# Minibinder substitutions against an unannotated Verrucomicrobiota protein

The target is an unannotated protein from Verrucomicrobiota, or possibly one domain of it.

Target sequence: MPKPLTILRKKAKRGDQGFPRATLAYYGPDDKHATKAVLGIFQNEEDDGTILRYFSDDKDIRFKIEIQKTVLAQLQEHGVQSLIIREKIFGCPHEEGIDYPSGESCPQCPFWEGRDRFE

Starting binder: QRRFRFSYKIERKGKNILVELTSPNGKTYRLRFVDGKARLDPSAHSLLLKYEVRFKLVEDKDGELELIFIQ

Here is the predicted structure of the unmutated complex.
């Protein structure tokens, strides 16, 4: 039986196949260890999306088989045509204005201080 | 290749540069920049996930700001 990560990567390599579309993005305290995964699922251009969040404290969430299996099940359940995987860690897993004050840097993730989120 | 048809307006608030994007369907999204560098805002999260788009904020010699869309 193929590994879940292999299946996910094959789906992502197909490129844009239209809607429904999903994006899988990862976040961590630095660029080496992901602790949060976010799956956004959009049924069409007008859809604000189903946003699912997953967390891991024990190892890099990008390599957790249970998370990969859960993501695959969500893609199937929503009939996802296109998958985009942002394998590079996108930024801090904490949310400004929720986990720390707006206008400030996350005190728990100093690695991201002063870094552009789009680099 | 997809074209993005957003309007935007920009507001300076001290160190923060706030950008409000409006889609053709009237939905709004907010971006925040500090010292020219993008900060991830929860409201922009779904936009970034949906459109696979990135942004750069540039300032000309007169202090006028422009939002650049990057793929």
């Amino acid at each position: 039986m193929p590994k879940p990560l292999t299946i996910l990567r094959k789906k992502a390599k197909r490129g844009d196949q239209g809607f429904p579309r999903a994006t899988l993005a990862y976040y961590g305290p630095d660029d080496k260890h992901a602790t949060k995964a976010v799956l956004g699922i959009f049924q069409n251009e007008e859809d604000d999306g189903t946003i699912l969040r997953y967390f891991s404290d024990d190892k890099d969430i990008r390599f957790k088989i249970e998370i990969q299996k859960t993501v695959l099940a969500q893609l199937q359940e929503h009939g996802v045509q296109s998958l985009i995987i942002r394998e590079k860690i996108f930024g801090c897993p904490h949310e400004e204005g929720i986990d720390y004050p707006s206008g400030e840097s996350c005190p728990q993730c100093p690695f991201w201080e002063g870094r552009d989120r789009f680099e | 290749q997809r074209r993005f048809r957003f309007s935007y307006k920009i507001e300076r608030k001290g160190k923060n540069i706030l950008v409000e994007l409006t889609s053709p369907n009237g939905k709004t999204y907010r971006l925040r920049f500090v010292d020219g560098k993008a900060r991830l805002d929860p409201s922009a999260h779904s936009l970034l996930l949906k459109y696979e788009v990135r942004f750069k904020l540039v300032e000309d010699k007169d202090g006028e700001l422009e939002l650049i869309f990057i793929q």

All structures and binding changes here are computational predictions, not measurements.

## The binder's strands and helix

Round 1 makes R32I and A38S in the binder. R32 forms a salt bridge with target E96, while A38 pairs backbone to backbone with target R117 and rests against target F118. There is reason to expect that the two substitutions make binding weaker, and both are dropped. The variant has no reliable placement on the target. Isoleucine cannot keep the salt bridge, and serine puts a polar group beside an aromatic ring, so either could be responsible.

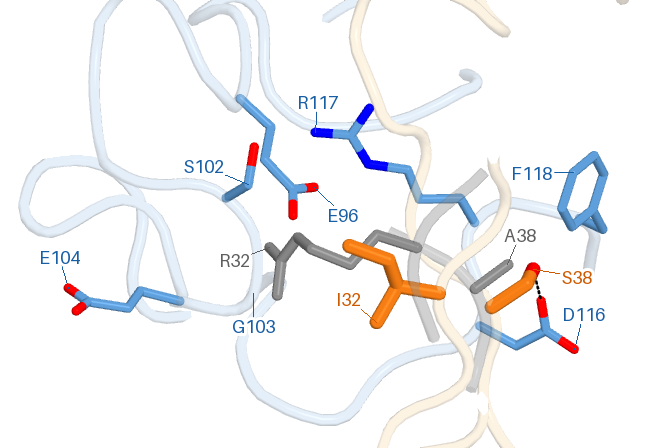
R32I and A38S near target E96, R117 and F118, with old side chains in gray, new ones in orange and target residues in blue. Dashes in these pictures mark polar contacts in a single prediction; the text goes by what most predictions agree on, which may be fewer bonds.

Round 2 combines N16R and H45L. Binder N16 has no consistent target contact, whereas H45, in the helix, hydrogen-bonds to target Y27 and lies against it. On this prediction, the pair would make binding weaker, so it is set aside. No dependable complex emerges. Leucine's inability to hydrogen-bond to the tyrosine is a plausible cause, though the round does not separate the two changes.

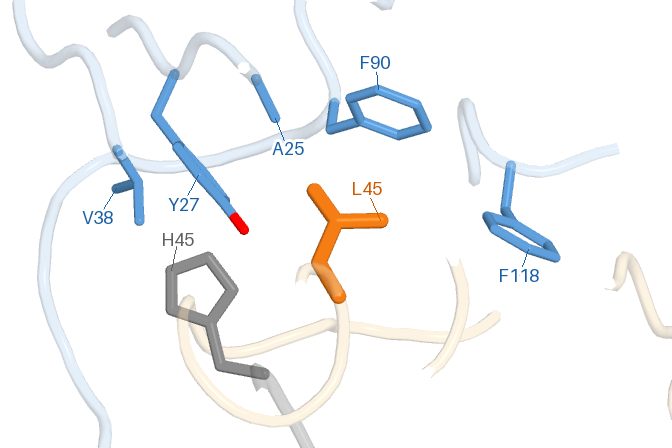
H45L with target Y27, V38, F90 and F118.

Round 3 tries G36N at a binder loop glycine that only grazes target D116. Versus the running best, the variant is probably about as good a binder, and it is not adopted. Asparagine grazes D116 too, and elsewhere binder R3 comes near the like-charged target R21. Asparagine often tolerates the backbone shapes that glycine adopts in turns, which may explain the indifference.

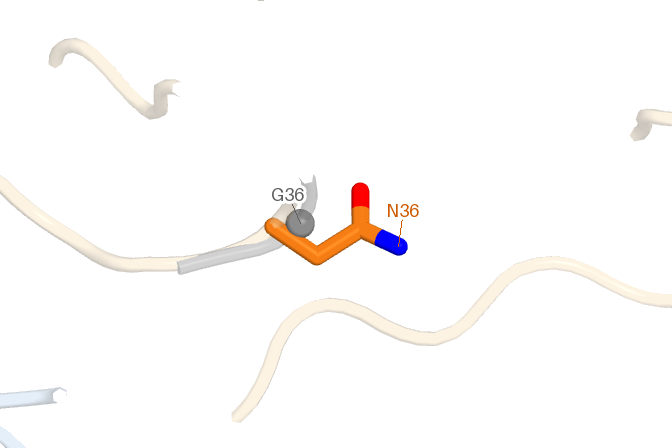
G36N, with no target residue close enough to be drawn.

Round 4 tests L49R in the helix. The leucine sits against target T23, V38 and F42, and its backbone hydrogen-bonds to T23. Carrying L49R, the binder is predicted to attach less firmly, so leucine stays. The variant's position is uncertain. The likely problem is a long, charged side chain on a largely nonpolar patch, with the positive target R86 nearby.

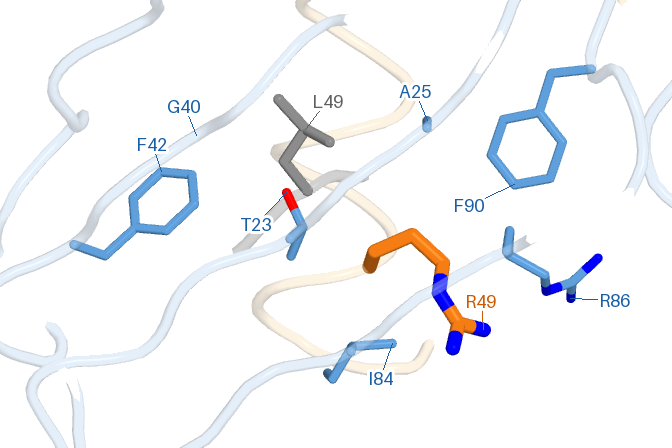
L49R with target T23, F42, I84, R86 and F90.

Round 5 pairs K37I with E52I. Binder K37 lies along target G114, R115 and D116 and hydrogen-bonds to the G114 backbone, while E52 leans on target I84. There is reason to expect that these substitutions weaken binding, and neither is kept. The model cannot place the variant with confidence. A short, branched isoleucine may follow that polar target loop less well than a flexible lysine, but position 52 could also contribute.

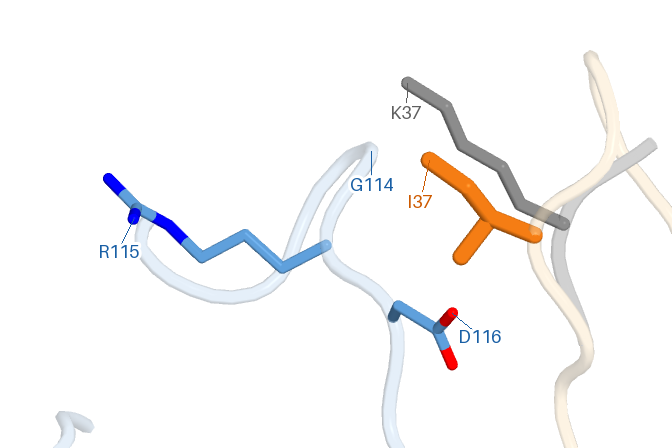
K37I beside target G114, R115 and D116.

Round 6 introduces H45Y and R54P. Binder H45 is the partner of target Y27, and R54 rests on target F118 and hydrogen-bonds to its backbone. On this prediction, the combination would bind more weakly, leaving the starting design as the running best. No trustworthy arrangement is found. Tyrosine may be too large for the histidine's place, and proline, which lacks a backbone NH, may distort the strand that holds position 54.

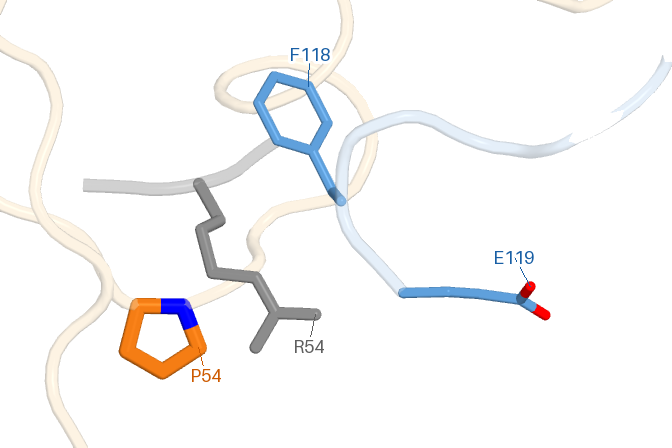
R54P near target F118 and E119, with the variant laid onto the earlier design's pose.

## The helix ends and flanking strands

Round 7 makes N16R and E52K. Binder N16 has no lasting target contact, and E52, just past the helix, touches target I84. Versus the running best, this variant is probably the stronger binder, and both substitutions are carried forward.

R16 brushes target G103 and E104, and K52 keeps the contact with I84. The binder also shifts: its S23 and N25 now hydrogen-bond to target D48, and N25 exchanges its earlier bond to target E46 for one to that residue's backbone. Binder K27 loses its salt bridge with D48, and L48 leaves target F90. Added positive charge may suit a surface with so many acidic residues, though neither substitution can be credited alone. Since N16R is accommodated here, H45L becomes the likelier culprit in round 2.

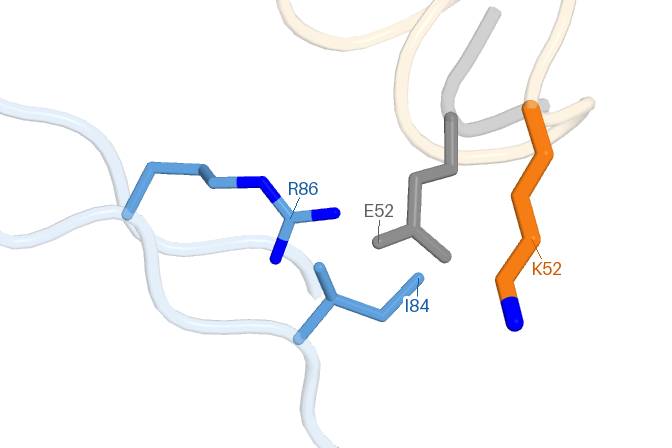
E52K beside target I84 and R86.

Round 8 tests P42L near the start of the helix, where the proline rests against target Y27 and E95. Carrying P42L, the binder is expected to attach much less firmly, and the proline is retained. The variant has no well-defined docking position. Proline is compact and fits well in a helix's first turn, so leucine may both crowd the target and loosen the local backbone.

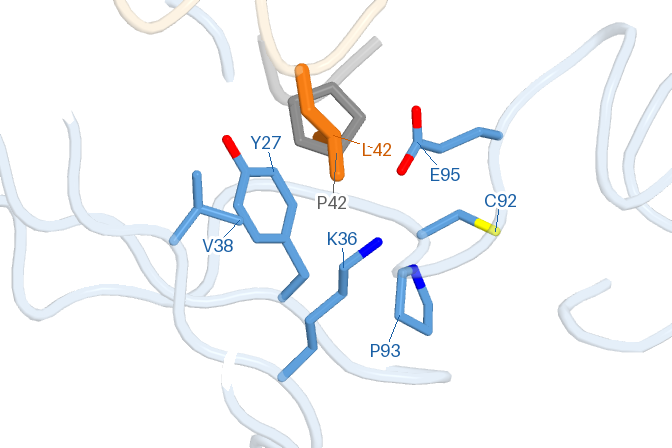
P42L among target Y27, K36, V38 and E95.

Round 9 combines K27E and K37Q. In the running best, these lysines lie against target D48 and D116, respectively. There is reason to expect that the pair makes binding far weaker, so it is discarded. The prediction does not settle on a complex. Both substitutions remove a positive charge beside an aspartate, and E27 adds a negative one, which suggests an electrostatic penalty.

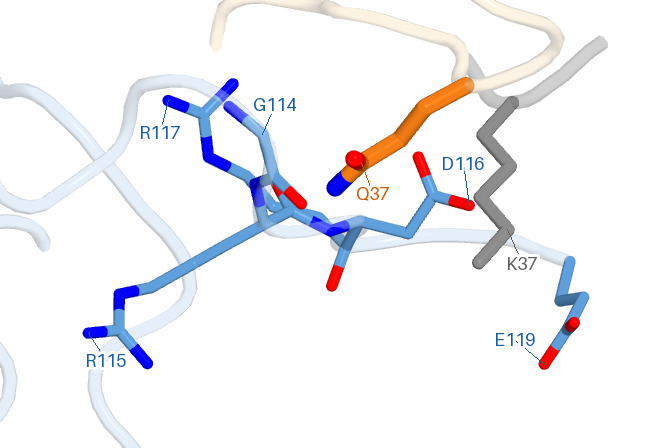
K37Q near target G114, R115 and D116, with the variant laid onto the earlier design's pose.

Round 10 tries S43D at a helix serine that makes only glancing contact with target R53. On this prediction, S43D would make binding stronger, and it joins the running best. The aspartate has no steady target partner, although neighboring binder P42 gains contact with target V38. The contacts do not clearly explain the gain. Aspartate may stabilize the helix's N-terminal end, or feel a longer-range attraction to R53.

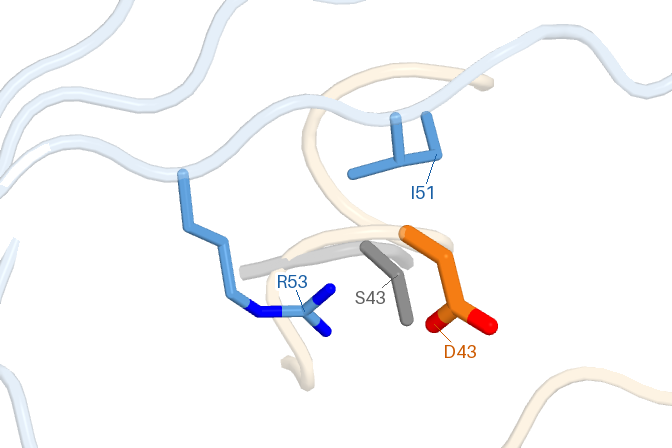
S43D near target I51 and R53.

## Around target D48 and E96

Round 11 makes Y29F and R32H. Binder Y29 lies against target D48 and hydrogen-bonds to it, while R32 lies against target E96 and forms a salt bridge. Versus the running best, the variant is probably a much weaker binder, and it is not kept. F29 hardly reaches D48, H32 still touches E96 but with a hydrogen bond in place of the salt bridge, and binder L47 gains contact with D48. These acids appear to want more than shape, since phenylalanine lacks the hydroxyl and histidine is mostly uncharged. Each change's share is unknown.

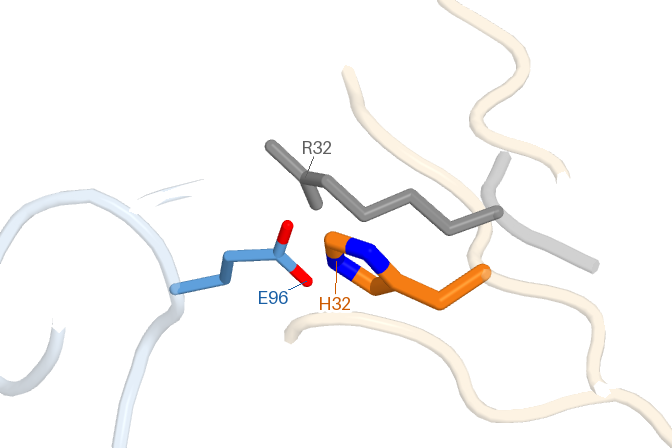
R32H beside target E96.

Round 12 pairs S23R with N25E. Binder S23 and N25 both hydrogen-bond to target D48, and N25 also bonds to the backbone of target E46. Carrying both substitutions, the binder is predicted to attach far less firmly, so both are dropped. R23 lies against D48, forms a salt bridge with it and bonds to the E46 backbone, but E25 loses the asparagine's bonds and brings a negative charge close to D48. That repulsion may outweigh the new bridge, although the arginine's bulk could also be a liability.

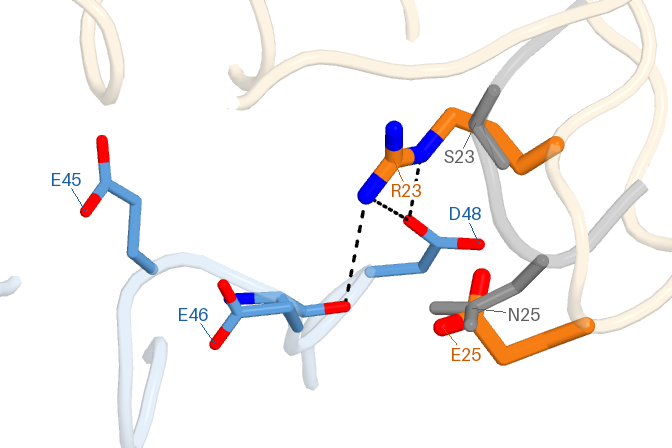
S23R and N25E near target E45, E46 and D48.

## Around target F42 and F118

Round 13 introduces R16Q and K50R. Binder R16 now rests on target G103. K50 lies against target F19 and F42, hydrogen-bonds through its backbone to target R21, and also bonds to the backbones of target E45 and D47. There is reason to expect that the pair makes binding much weaker, and the running best stands. The variant cannot be positioned reliably. Arginine keeps the charge at 50, but its broad, flat tip may not fit where lysine's small amine does. Losing the charge at 16 may matter too.

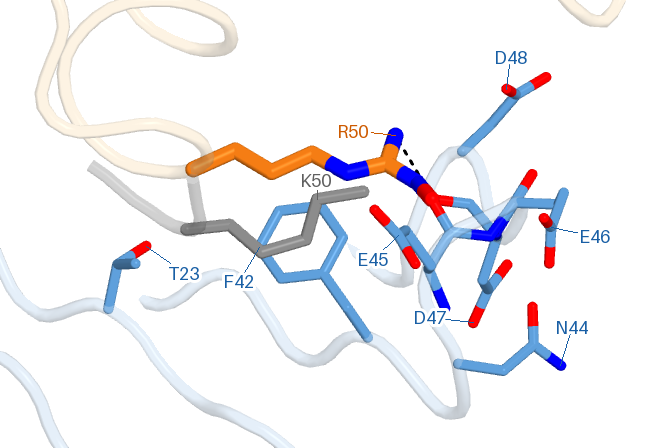
K50R with target F42, E45 and D47.

Round 14 makes K50V and K52G. Binder K50 spans target F19, F42 and the loop around E45, and K52 leans on target I84. On this prediction, the substitutions would make binding far weaker, so both lysines stay. No convincing bound structure results. Valine can neither reach the loop's backbone nor donate a side-chain hydrogen bond, and glycine gives up the side chain beside I84. Together with round 13, this suggests a specific need for lysine at 50, though neither round isolates it.

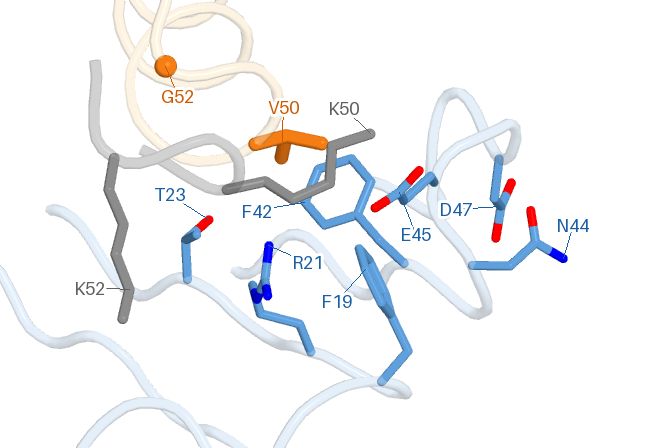
K50V and K52G with target F19, R21, F42, E45 and D47.

Round 15 combines Y29W and R54D. Binder Y29 touches and hydrogen-bonds to target D48, while R54 no longer has a stable target contact. Versus the running best, this variant is probably a far weaker binder, and it is set aside. Its placement is unresolved. Tryptophan, like phenylalanine earlier, lacks the tyrosine hydroxyl, and it is bulkier as well. D54 also reverses a charge near the target's acidic C-terminal end.

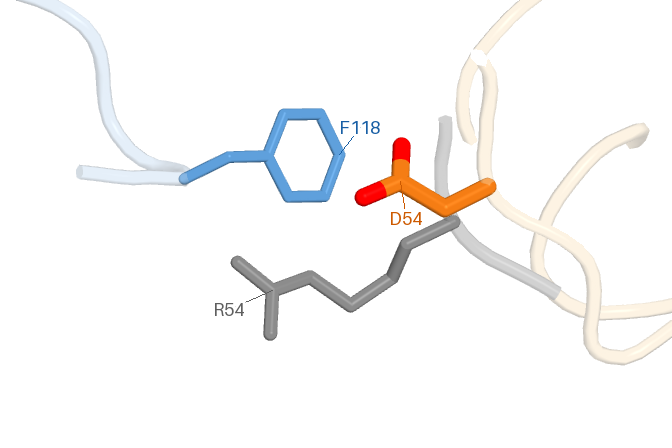
R54D near target F118.

Round 16 tests K27R and L47H. Binder K27 rests against target D48, and L47 lightly touches target F42 and D48. Carrying this pair, the binder is expected to attach much less firmly, and neither change is kept. The model offers no dependable structure, and the old contacts give little explanation. Arginine may crowd the groups around D48, or a polar histidine may disturb how the helix sits on the binder's own strands.

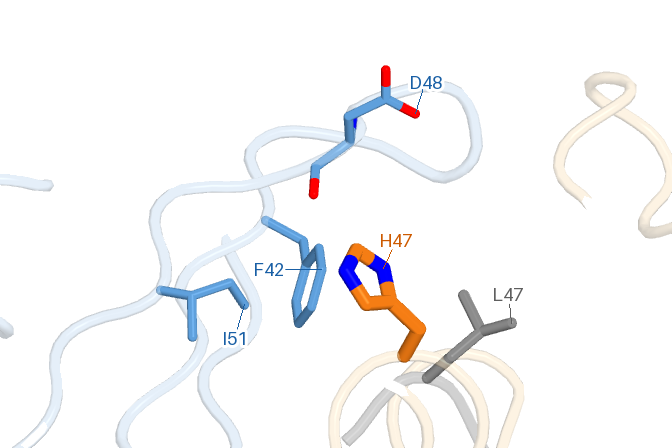
L47H near target F42, D48 and I51.

## The N-terminal loop and third strand

Round 17 makes R3H and L31I. Binder R3 only skims target E45, and L31 has no regular target contact. There is reason to expect that the pair makes binding stronger, and both are carried forward. H3 still skims E45, and I31 remains without a partner. Elsewhere, binder P42 gains contact with target R53 and binder H45 with target Y27 and F118, while binder L40 leaves target F90. The effect looks indirect, perhaps a subtle reseating of the helix, and cannot be assigned to either substitution.

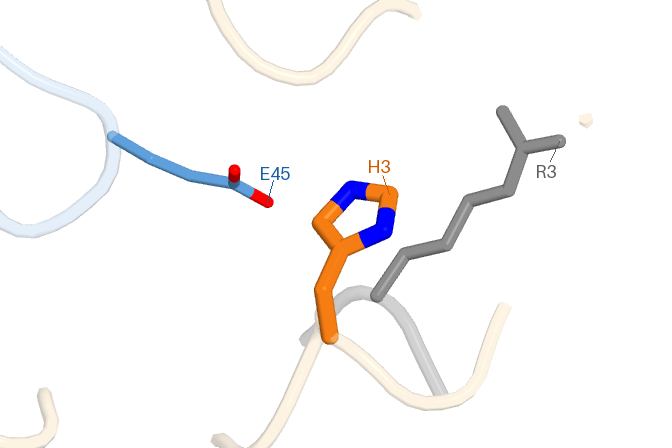
R3H near target E45.

## The interface as a whole

The best design overall carries R3H, N16R, L31I, S43D and E52K. It is predicted to bind far more strongly than the starting design, with a confidently modelled interface.

Final binder: QRHFRFSYKIERKGKRILVELTSPNGKTYRIRFVDGKARLDPDAHSLLLKYKVRFKLVEDKDGELELIFIQ

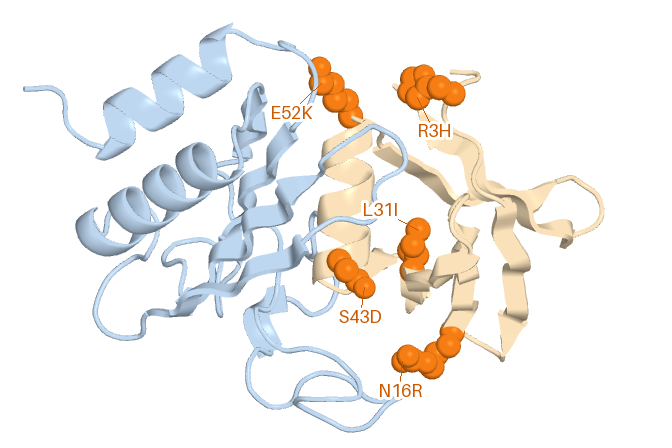
The final complex, with the target in pale blue, the binder in pale orange and side chains that differ from the start as orange spheres.

The predictions favor a closely fitting helix on the target's strands. Binder position 42 wants a compact proline against target V38, R53 and E95, and position 49 a nonpolar leucine against target T23 and R86. Substitutions made singly support both, as well as aspartate at 43. Paired substitutions point, less certainly, to histidine at 45 for target Y27, and to lysine at 50 for target F19, F42 and the E45 and D47 backbones. Binder L40, H45 and F55 cover target F118.

Around the helix, the predictions favor hydrogen-bond donors and positive charges facing the target's acids. Binder S23, N25 and Y29 bond to target D48, with K27 alongside. Binder R16 and R32 pair with target E96, K37 and R39 meet target D116, and K52 reaches target D16 despite the nearby target R21.

The models argue against a negative charge beside target D48, a charged side chain at binder 49 and extra bulk at 42. They also caution against removing the hydroxyl at 29 or the positive charges at 32 and 37, and against assuming that arginine can stand in for lysine at 27 or 50.